# Reading a minibinder interface on a DUF86 protein

A phenylalanine sits amid charged side chains on the helical face of a bacterial DUF86 domain-containing protein, the target of this 72-residue minibinder. All structures and binding outcomes here come from computation, not measurement.

Target: MAHRQEIENQFRKFESALKRLEEVLLIENYNDIIRDSAIKRFEFTFEMLWKLIKRISYFEGKFCNSPRQCFKFAFSIGLIEDENLFLEILEYRNLTVHTYYELNAKQVYEFLKEKGLIAFKSIYEKLKAYIDSI

Starting binder: MSVKELLRRMNLEDSVKKARKMLNDPDAIKDFDEEDMKFFERIKELFKKYKKEYPNSDEDDILMFTVVDLLV

Computed backbone of the complex, before any changes:
Amino acid sequence: MAHRQEIENQFRKFESALKRLEEVLLIENYNDIIRDSAIKRFEFTFEMLWKLIKRISYFEGKFCNSPRQCFKFAFSIGLIEDENLFLEILEYRNLTVHTYYELNAKQVYEFLKEKGLIAFKSIYEKLKAYIDSI
Amino acid sequence: MSVKELLRRMNLEDSVKKARKMLNDPDAIKDFDEEDMKFFERIKELFKKYKKEYPNSDEDDILMFTVVDLLV
């Protein structure tokens, strides 16, 4: 099972996605273009993160197969300290579905600036340490 | 409306599907004006870049990188 290299490859994609999200959230002049970019980069970062946790779960023999299951797994092994914050991230991710987007886009953007980016950066550090240890 | 504006307004999954269609179906781009053709050339350039950078990644991941870089 060549799983360590697959984990590292997925980590690099998560790292790249997170950098792009942080860059757009640092832009101070809010407008609809910046908002929509931030939300799309959030969707991307979320996707790269839960796929990374899924690969780790397979490496650990635990087999999570949805974002919710994978965040619970990550909490159980200490990659996530605040499980409720990541469940909140999942709720905001669900608000980016096309049907709800225009009603909630500003709220999602504000959540990312206030809590979401910090949460992703926290698990990034835990994941980096984890990957170095295996 | 321009292709760039259309992709900006779509969620990530739908924008990936749109970009894939543009790359694979000549009919999807046959009526593009100059601005949309320049944007499509940028899509091709980024797709090639990320395919080279992540050669073992599935196409959906490559398209996500491509789409995200186009929008700001």
């Amino acid at each position: 099972m060549a799983h360590r290299q697959e984990i590292e490859n997925q980590f690099r994609k998560f790292e790249s996605a997170l950098k792009r999200l942080e860059e757009v959230l640092l832009i101070e002049n809010y407008n609809d273009i910046i908002r929509d970019s931030a939300i799309k980069r959030f969707e991307f970062t979320f996707e790269m993160l839960w796929k990374l946790i899924k690969r780790i779960s397979y490496f650990e023999g635990k087999f999570c197969n949805s974002p919710r299951q994978c965040f619970k797994f990550a909490f159980s092994i200490g990659l996530i300290e605040d499980e409720n914050l990541f469940l909140e991230i999942l709720e905001y991710r669900n608000l980016t579905v096309h049907t709800y987007y225009e009603l909630n886009a500003k709220q999602v953007y504000e959540f990312l600036k206030e809590k979401g980016l910090i949460a992703f950066k926290s698990i990034y550090e835990k994941l980096k340490a984890y990957i170095d240890s295996i | 409306m321009s292709v760039k504006e259309l992709l900006r307004r779509m969620n990530l999954e739908d924008s990936v599907k749109k970009a894939r269609k543009m790359l694979n179906d000549p009919d999807a781009i046959k009526d593009f004006d100059e601005e949309d053709m320049k944007f499509f050339e940028r899509i091709k350039e980024l797709f090639k870049k990320y395919k080279k950078e992540y050669p073992n990644s599935d196409e959906d991941d490559i398209l996500m990188f491509t789409v995200v870089d186009l929008l700001v």

That phenylalanine is target F44, flanked by K13, R20, K40, R41, E43 and E47. Binder helix 4 lies across it, while helix 1 and the following loop reach target K40. Each trial applies substitutions to the baseline, the best binder so far.

## Trial 1: L7A and R8E

Against the baseline, L7A with R8E is predicted to leave a much poorer binder. In helix 1, L7 hydrogen-bonds through backbone to target K40, while R8 rests on target I33 and forms a salt bridge with D36. The variant has no reliable pose. Putting an acid opposite D36 is a plausible cause, though the smaller alanine may contribute.

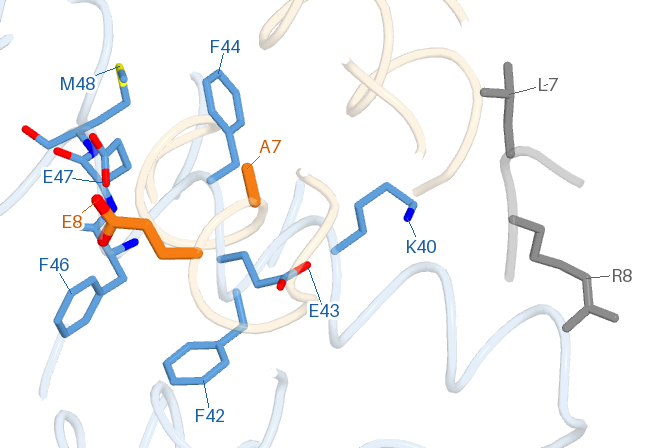
L7A and R8E overlaid on the baseline pose near target K40, E43 and F44, with old side chains gray, new ones orange and target residues blue. Here and below, any dashes link polar atoms that lie close in one sampled model; the text goes by what most predictions agree on, which may be fewer bonds.

## Trial 2: S15D and F65H

Versus the baseline, the S15D/F65H variant is predicted to be far weaker. S15 in helix 2 only grazes target K40, whereas F65 in helix 4 lies against target K13, S16, R20 and F44. No dependable pose emerges; a smaller, polar ring may fill that space poorly.

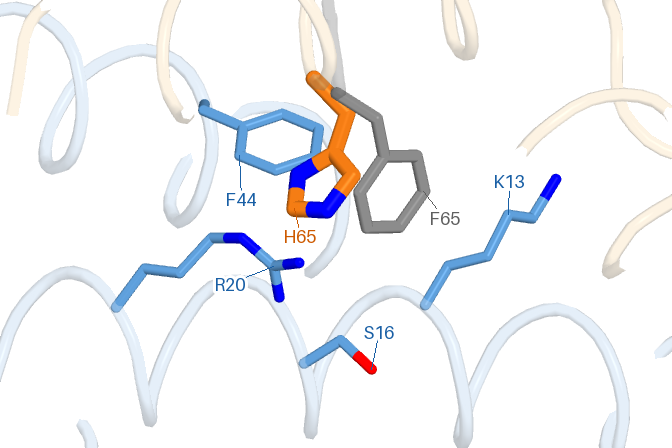
F65H overlaid on the baseline pose, with target K13, S16, R20 and F44.

## Trial 3: L12F and D69E

Carrying L12F and D69E, the binder is severely impaired in predicted binding. L12 in helix 2 nestles against target K40, E43 and F44, and D69 in helix 4 pairs with target R20. Both substitutions keep the chemical class but add size, and either could explain why the pose becomes uncertain.

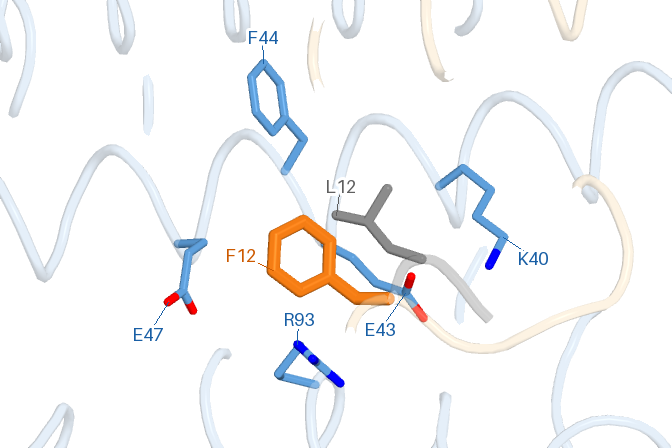
L12F among target K40, E43 and F44.

## Trial 4: N11K and M64L

Against the baseline, N11K with M64L is expected to give a much poorer binder. Loop residue N11 brushes target K40, E43 and V97, among others; M64 in helix 4 covers target F44 and E47. With no settled pose, the added charge and the branched side chain remain equally suspect.

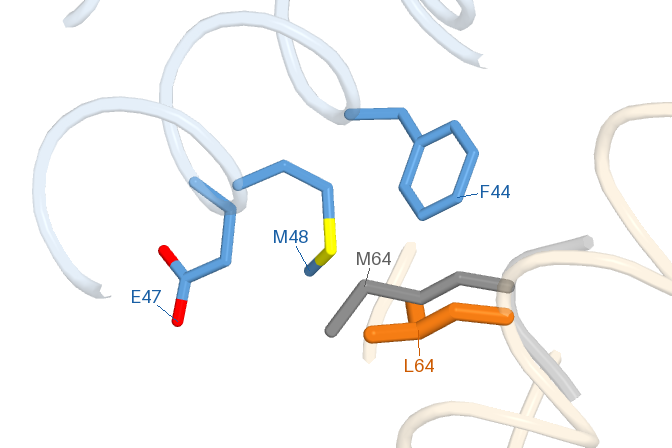
M64L beside target F44, E47 and M48.

## Trial 5: D61P and L71Y

The D61P/L71Y variant is modelled as far weaker than the baseline. D61 in helix 4 forms salt bridges with target K13 and K51 and touches M48, while L71 in the terminal loop leans on target K40. Proline removes the acid and may distort the helix, perhaps explaining the unresolved pose, though tyrosine's part is unknown.

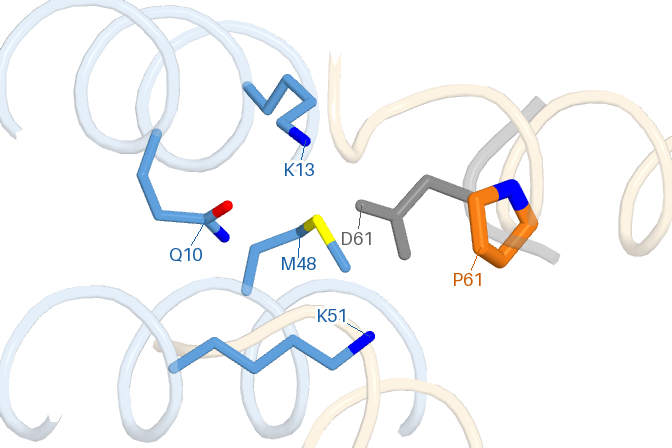
D61P overlaid on the baseline pose, with target K13, M48 and K51.

## Trial 6: M64I

Carrying M64I alone, the binder is greatly impaired in predicted binding and has no convincing pose. Isoleucine is hydrophobic too, so shape probably matters: flexible, unbranched methionine may settle over target F44 and E47 in a way that a branched residue cannot.

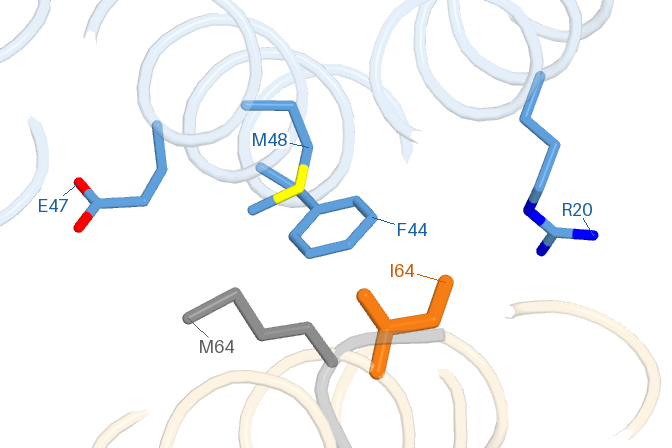
M64I beside target F44, E47 and M48.

## Trial 7: F65M

Against the baseline, F65M is predicted to leave a much poorer binder. The model cannot place it confidently. Methionine stays nonpolar but lacks the flat ring that met target F44 and the long side chains of K13 and R20, suggesting that hydrophobicity alone is insufficient.

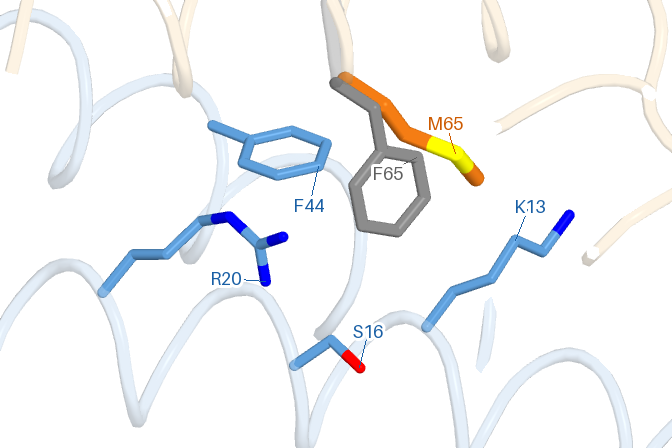
F65M overlaid on the baseline pose, with target K13, S16, R20 and F44.

## Trial 8: Y50A and M64F

Versus the baseline, the Y50A/M64F variant is expected to be far weaker. Alanine removes the helix 3 tyrosine that hydrogen-bonds to target R20, while phenylalanine adds rigid bulk over target F44. No trustworthy pose remains to separate their effects.

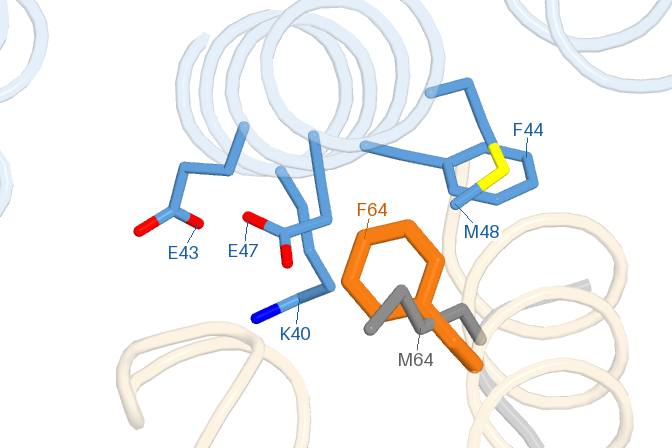
M64F overlaid on the baseline pose, with target F44, E47 and M48.

## Trial 9: Y50R

Carrying Y50R, the binder loses heavily in predicted binding, and its placement is uncertain. Arginine puts a positive charge where tyrosine met target R20, so repulsion is a reasonable inference.

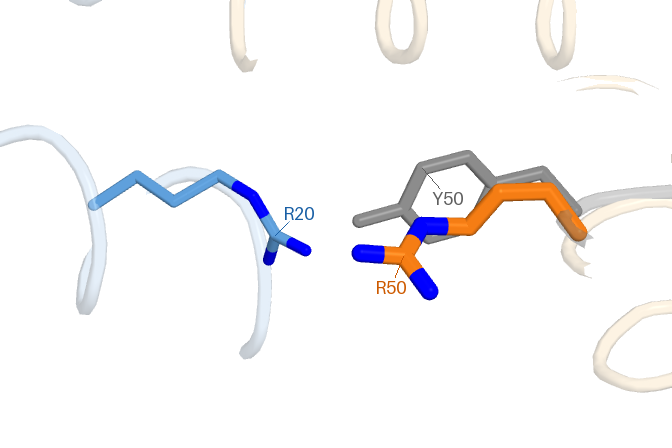
Y50R overlaid on the baseline pose, with target R20.

## Trial 10: M64L and D69G

Against the baseline, M64L with D69G is computed to give a much poorer binder, without a reliable pose. Leucine again replaces the methionine over target F44. Glycine removes the acid paired with target R20 and may loosen helix 4; either substitution could be responsible.

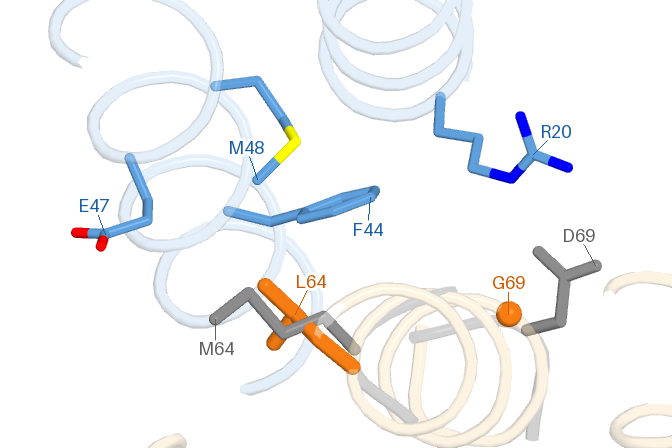
M64L and D69G overlaid on the baseline pose, with target R20, F44 and E47.

## Trial 11: L12E and D58N

The L12E/D58N variant is predicted to be far weaker than the baseline. Glutamate brings negative charge to leucine's place beside target E43 and F44, while loop residue D58 only skims target K51. The former looks more disruptive, but no firm pose confirms this.

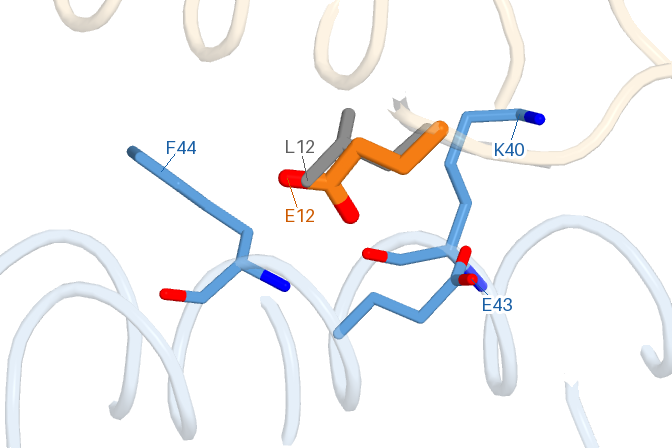
L12E overlaid on the baseline pose, with target K40, E43 and F44.

## Trial 12: F65Q and V72D

Carrying F65Q and V72D, the binder is severely impaired in predicted binding. Of phenylalanine's partners, Q65 keeps only target F44. At the C-terminus, D72 trades valine's contact with target S37 for salt bridges to R20 and R41. Binder Y50 loses target R20 and V68 loses R41, while binder R8 and N11 gain target K40 and T96, respectively. The new contacts apparently cannot offset the lost packing.

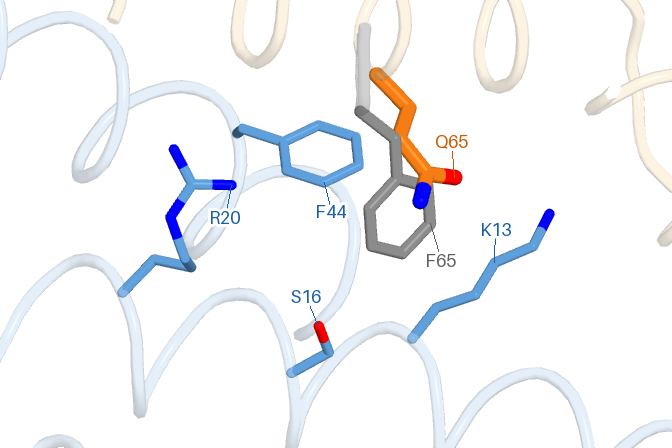
F65Q among target K13, S16, R20 and F44.

## Trial 13: S15T and F65Y

Against the baseline, S15T with F65Y is predicted to leave a much poorer binder, with no clear pose. Threonine alters a marginal contact with target K40. Tyrosine keeps the ring beside target F44, but its hydroxyl may not fit; the pairing leaves this unproven.

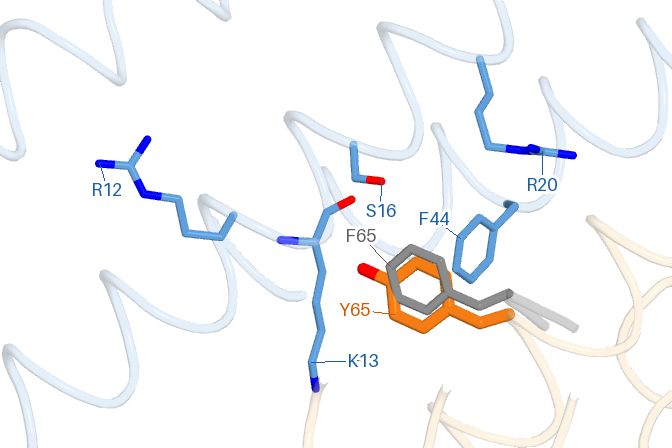
F65Y among target K13, S16, R20 and F44.

## Trial 14: D61Y and V72I

Versus the baseline, the D61Y/V72I variant is modelled as far weaker and lacks a dependable pose. Isoleucine slightly enlarges the residue on target S37. Tyrosine, like proline earlier, removes the charge between target K13 and K51, which seems the likelier cause.

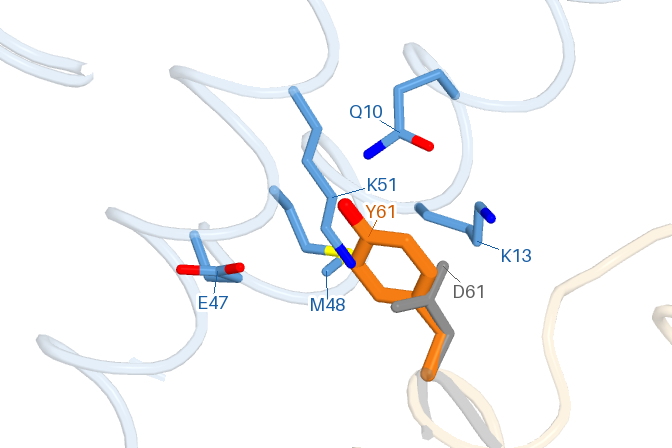
D61Y overlaid on the baseline pose, with target K13, M48 and K51.

## Trial 15: V72P

Carrying V72P, the binder is improved in predicted binding. Where valine rested on target S37, proline lies against target I33 and makes backbone hydrogen bonds with S37 and R41. Binder L71 also gains contact with target S37. The ring may hold the terminus in a favorable shape, and V72P enters the baseline.

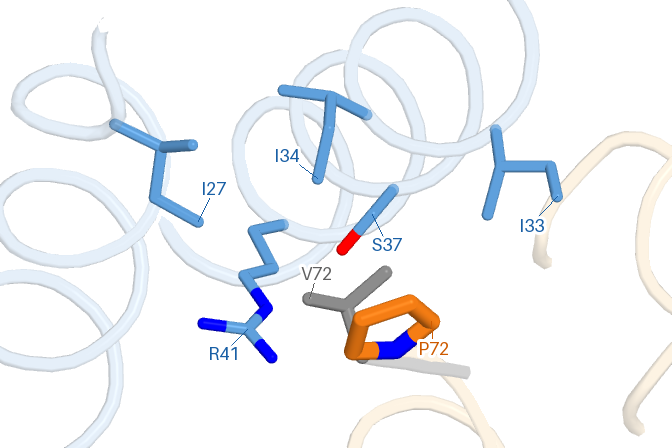
V72P near target I33, I34, S37 and R41.

## Trial 16: L12Y and D69V

Against the new baseline, L12Y with D69V is expected to give a much poorer binder. Tyrosine may crowd target E43 and F44, and valine cannot form aspartate's salt bridge with target R20. The pose is unresolved, as is each substitution's share.

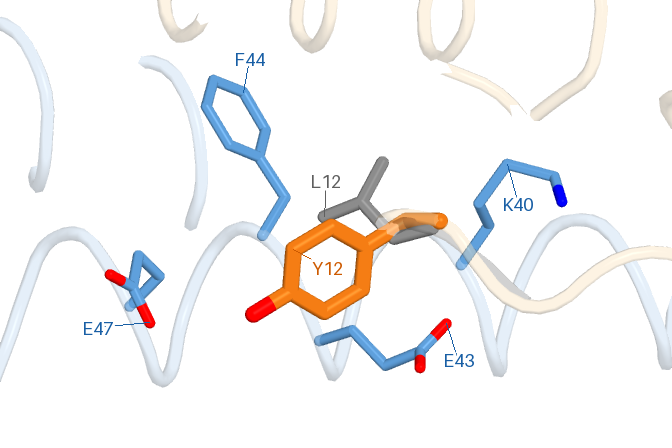
L12Y overlaid on the baseline pose, with target K40, E43 and F44.

## Trial 17: N11S and Y50H

Versus the baseline, the N11S/Y50H variant is predicted to be the stronger binder. S11 still brushes target K40 and E43 but no longer T96 or V97. H50 gives up the hydrogen bond to target R20 and only grazes it, so that bond appears dispensable. Binder Y54 gains a hydrogen bond to target S16, and V67 settles against target K40. These indirect shifts may explain the gain, which cannot be assigned to either substitution. Both are carried forward.

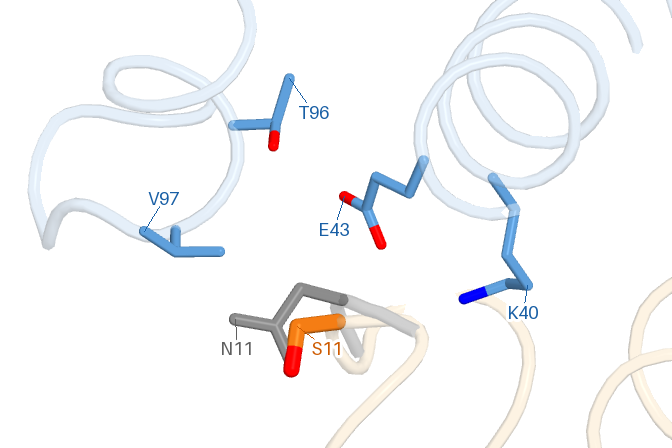
N11S near target K40, E43, T96 and V97.

## Trial 18: M64F

Carrying M64F, the binder is impaired in predicted binding relative to the baseline. The ring retains target F44 and E47 and adds M48, and binder D61 now presses against target K13. However, binder E13 comes close to the like-charged target E47. The rigid ring may shift the fit unfavorably despite the extra contact, so M64 stays.

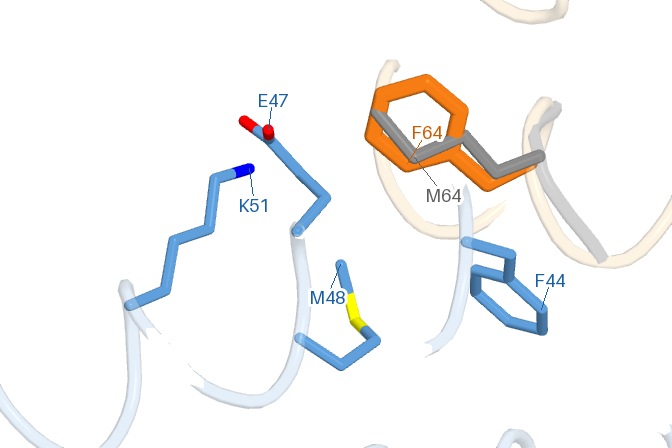
M64F beside target F44, E47, M48 and K51.

## Trial 19: R9K and L71F

Against the baseline, R9K with L71F is predicted to leave a better binder. In helix 1, R9 has no steady target contact, and K9 just reaches target K40. F71 keeps leucine's contact with target K40 and backbone bond to R41 but leaves S37. Binder R8 gains a backbone bond to target K40, P72 reaches target I34, and L12 comes away from target K40. These mixed changes do not clearly explain the gain. Both substitutions are kept.

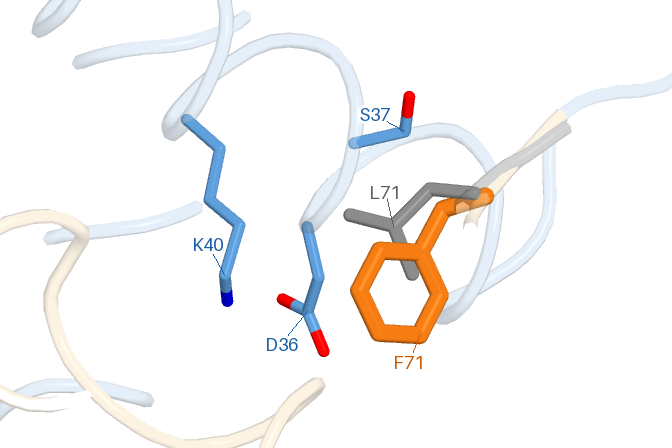
L71F near target D36, S37 and K40.

## What the predictions favor

The best design carries R9K, N11S, Y50H, L71F and V72P. It has a confidently modelled interface and is predicted to bind far better than the start.

Final binder: MSVKELLRKMSLEDSVKKARKMLNDPDAIKDFDEEDMKFFERIKELFKKHKKEYPNSDEDDILMFTVVDLFP

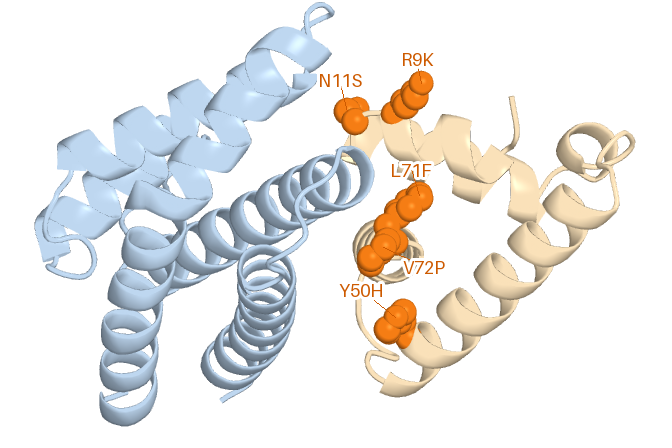
The final complex, with the target pale blue, the binder pale orange and side chains that differ from the start as orange spheres.

The predictions favor a closely fitted hydrophobic core on target F44, made of binder L12, M64, F65 and V68. Flexible methionine at 64 and phenylalanine at 65 have the firmest support, since single substitutions at each lower predicted binding. Leucine at 12 is supported only by paired trials.

Around this core, the models favor complementary charges: binder D61 between target K13 and K51, D69 at target R20, and R8 at target D36, although none was changed alone. Target K40 takes backbone hydrogen bonds from binder L7, R8 and M10, and nonpolar contact from V67, V68 and F71.

The predicted gains lie at the edges: proline at 72 against target I33 and I34, and, as pairs, S11 with H50 and K9 with F71. The predictions argue against branched or bulky residues at 64, replacing F65, arginine at 50 opposite target R20, and trading core packing for extra salt bridges.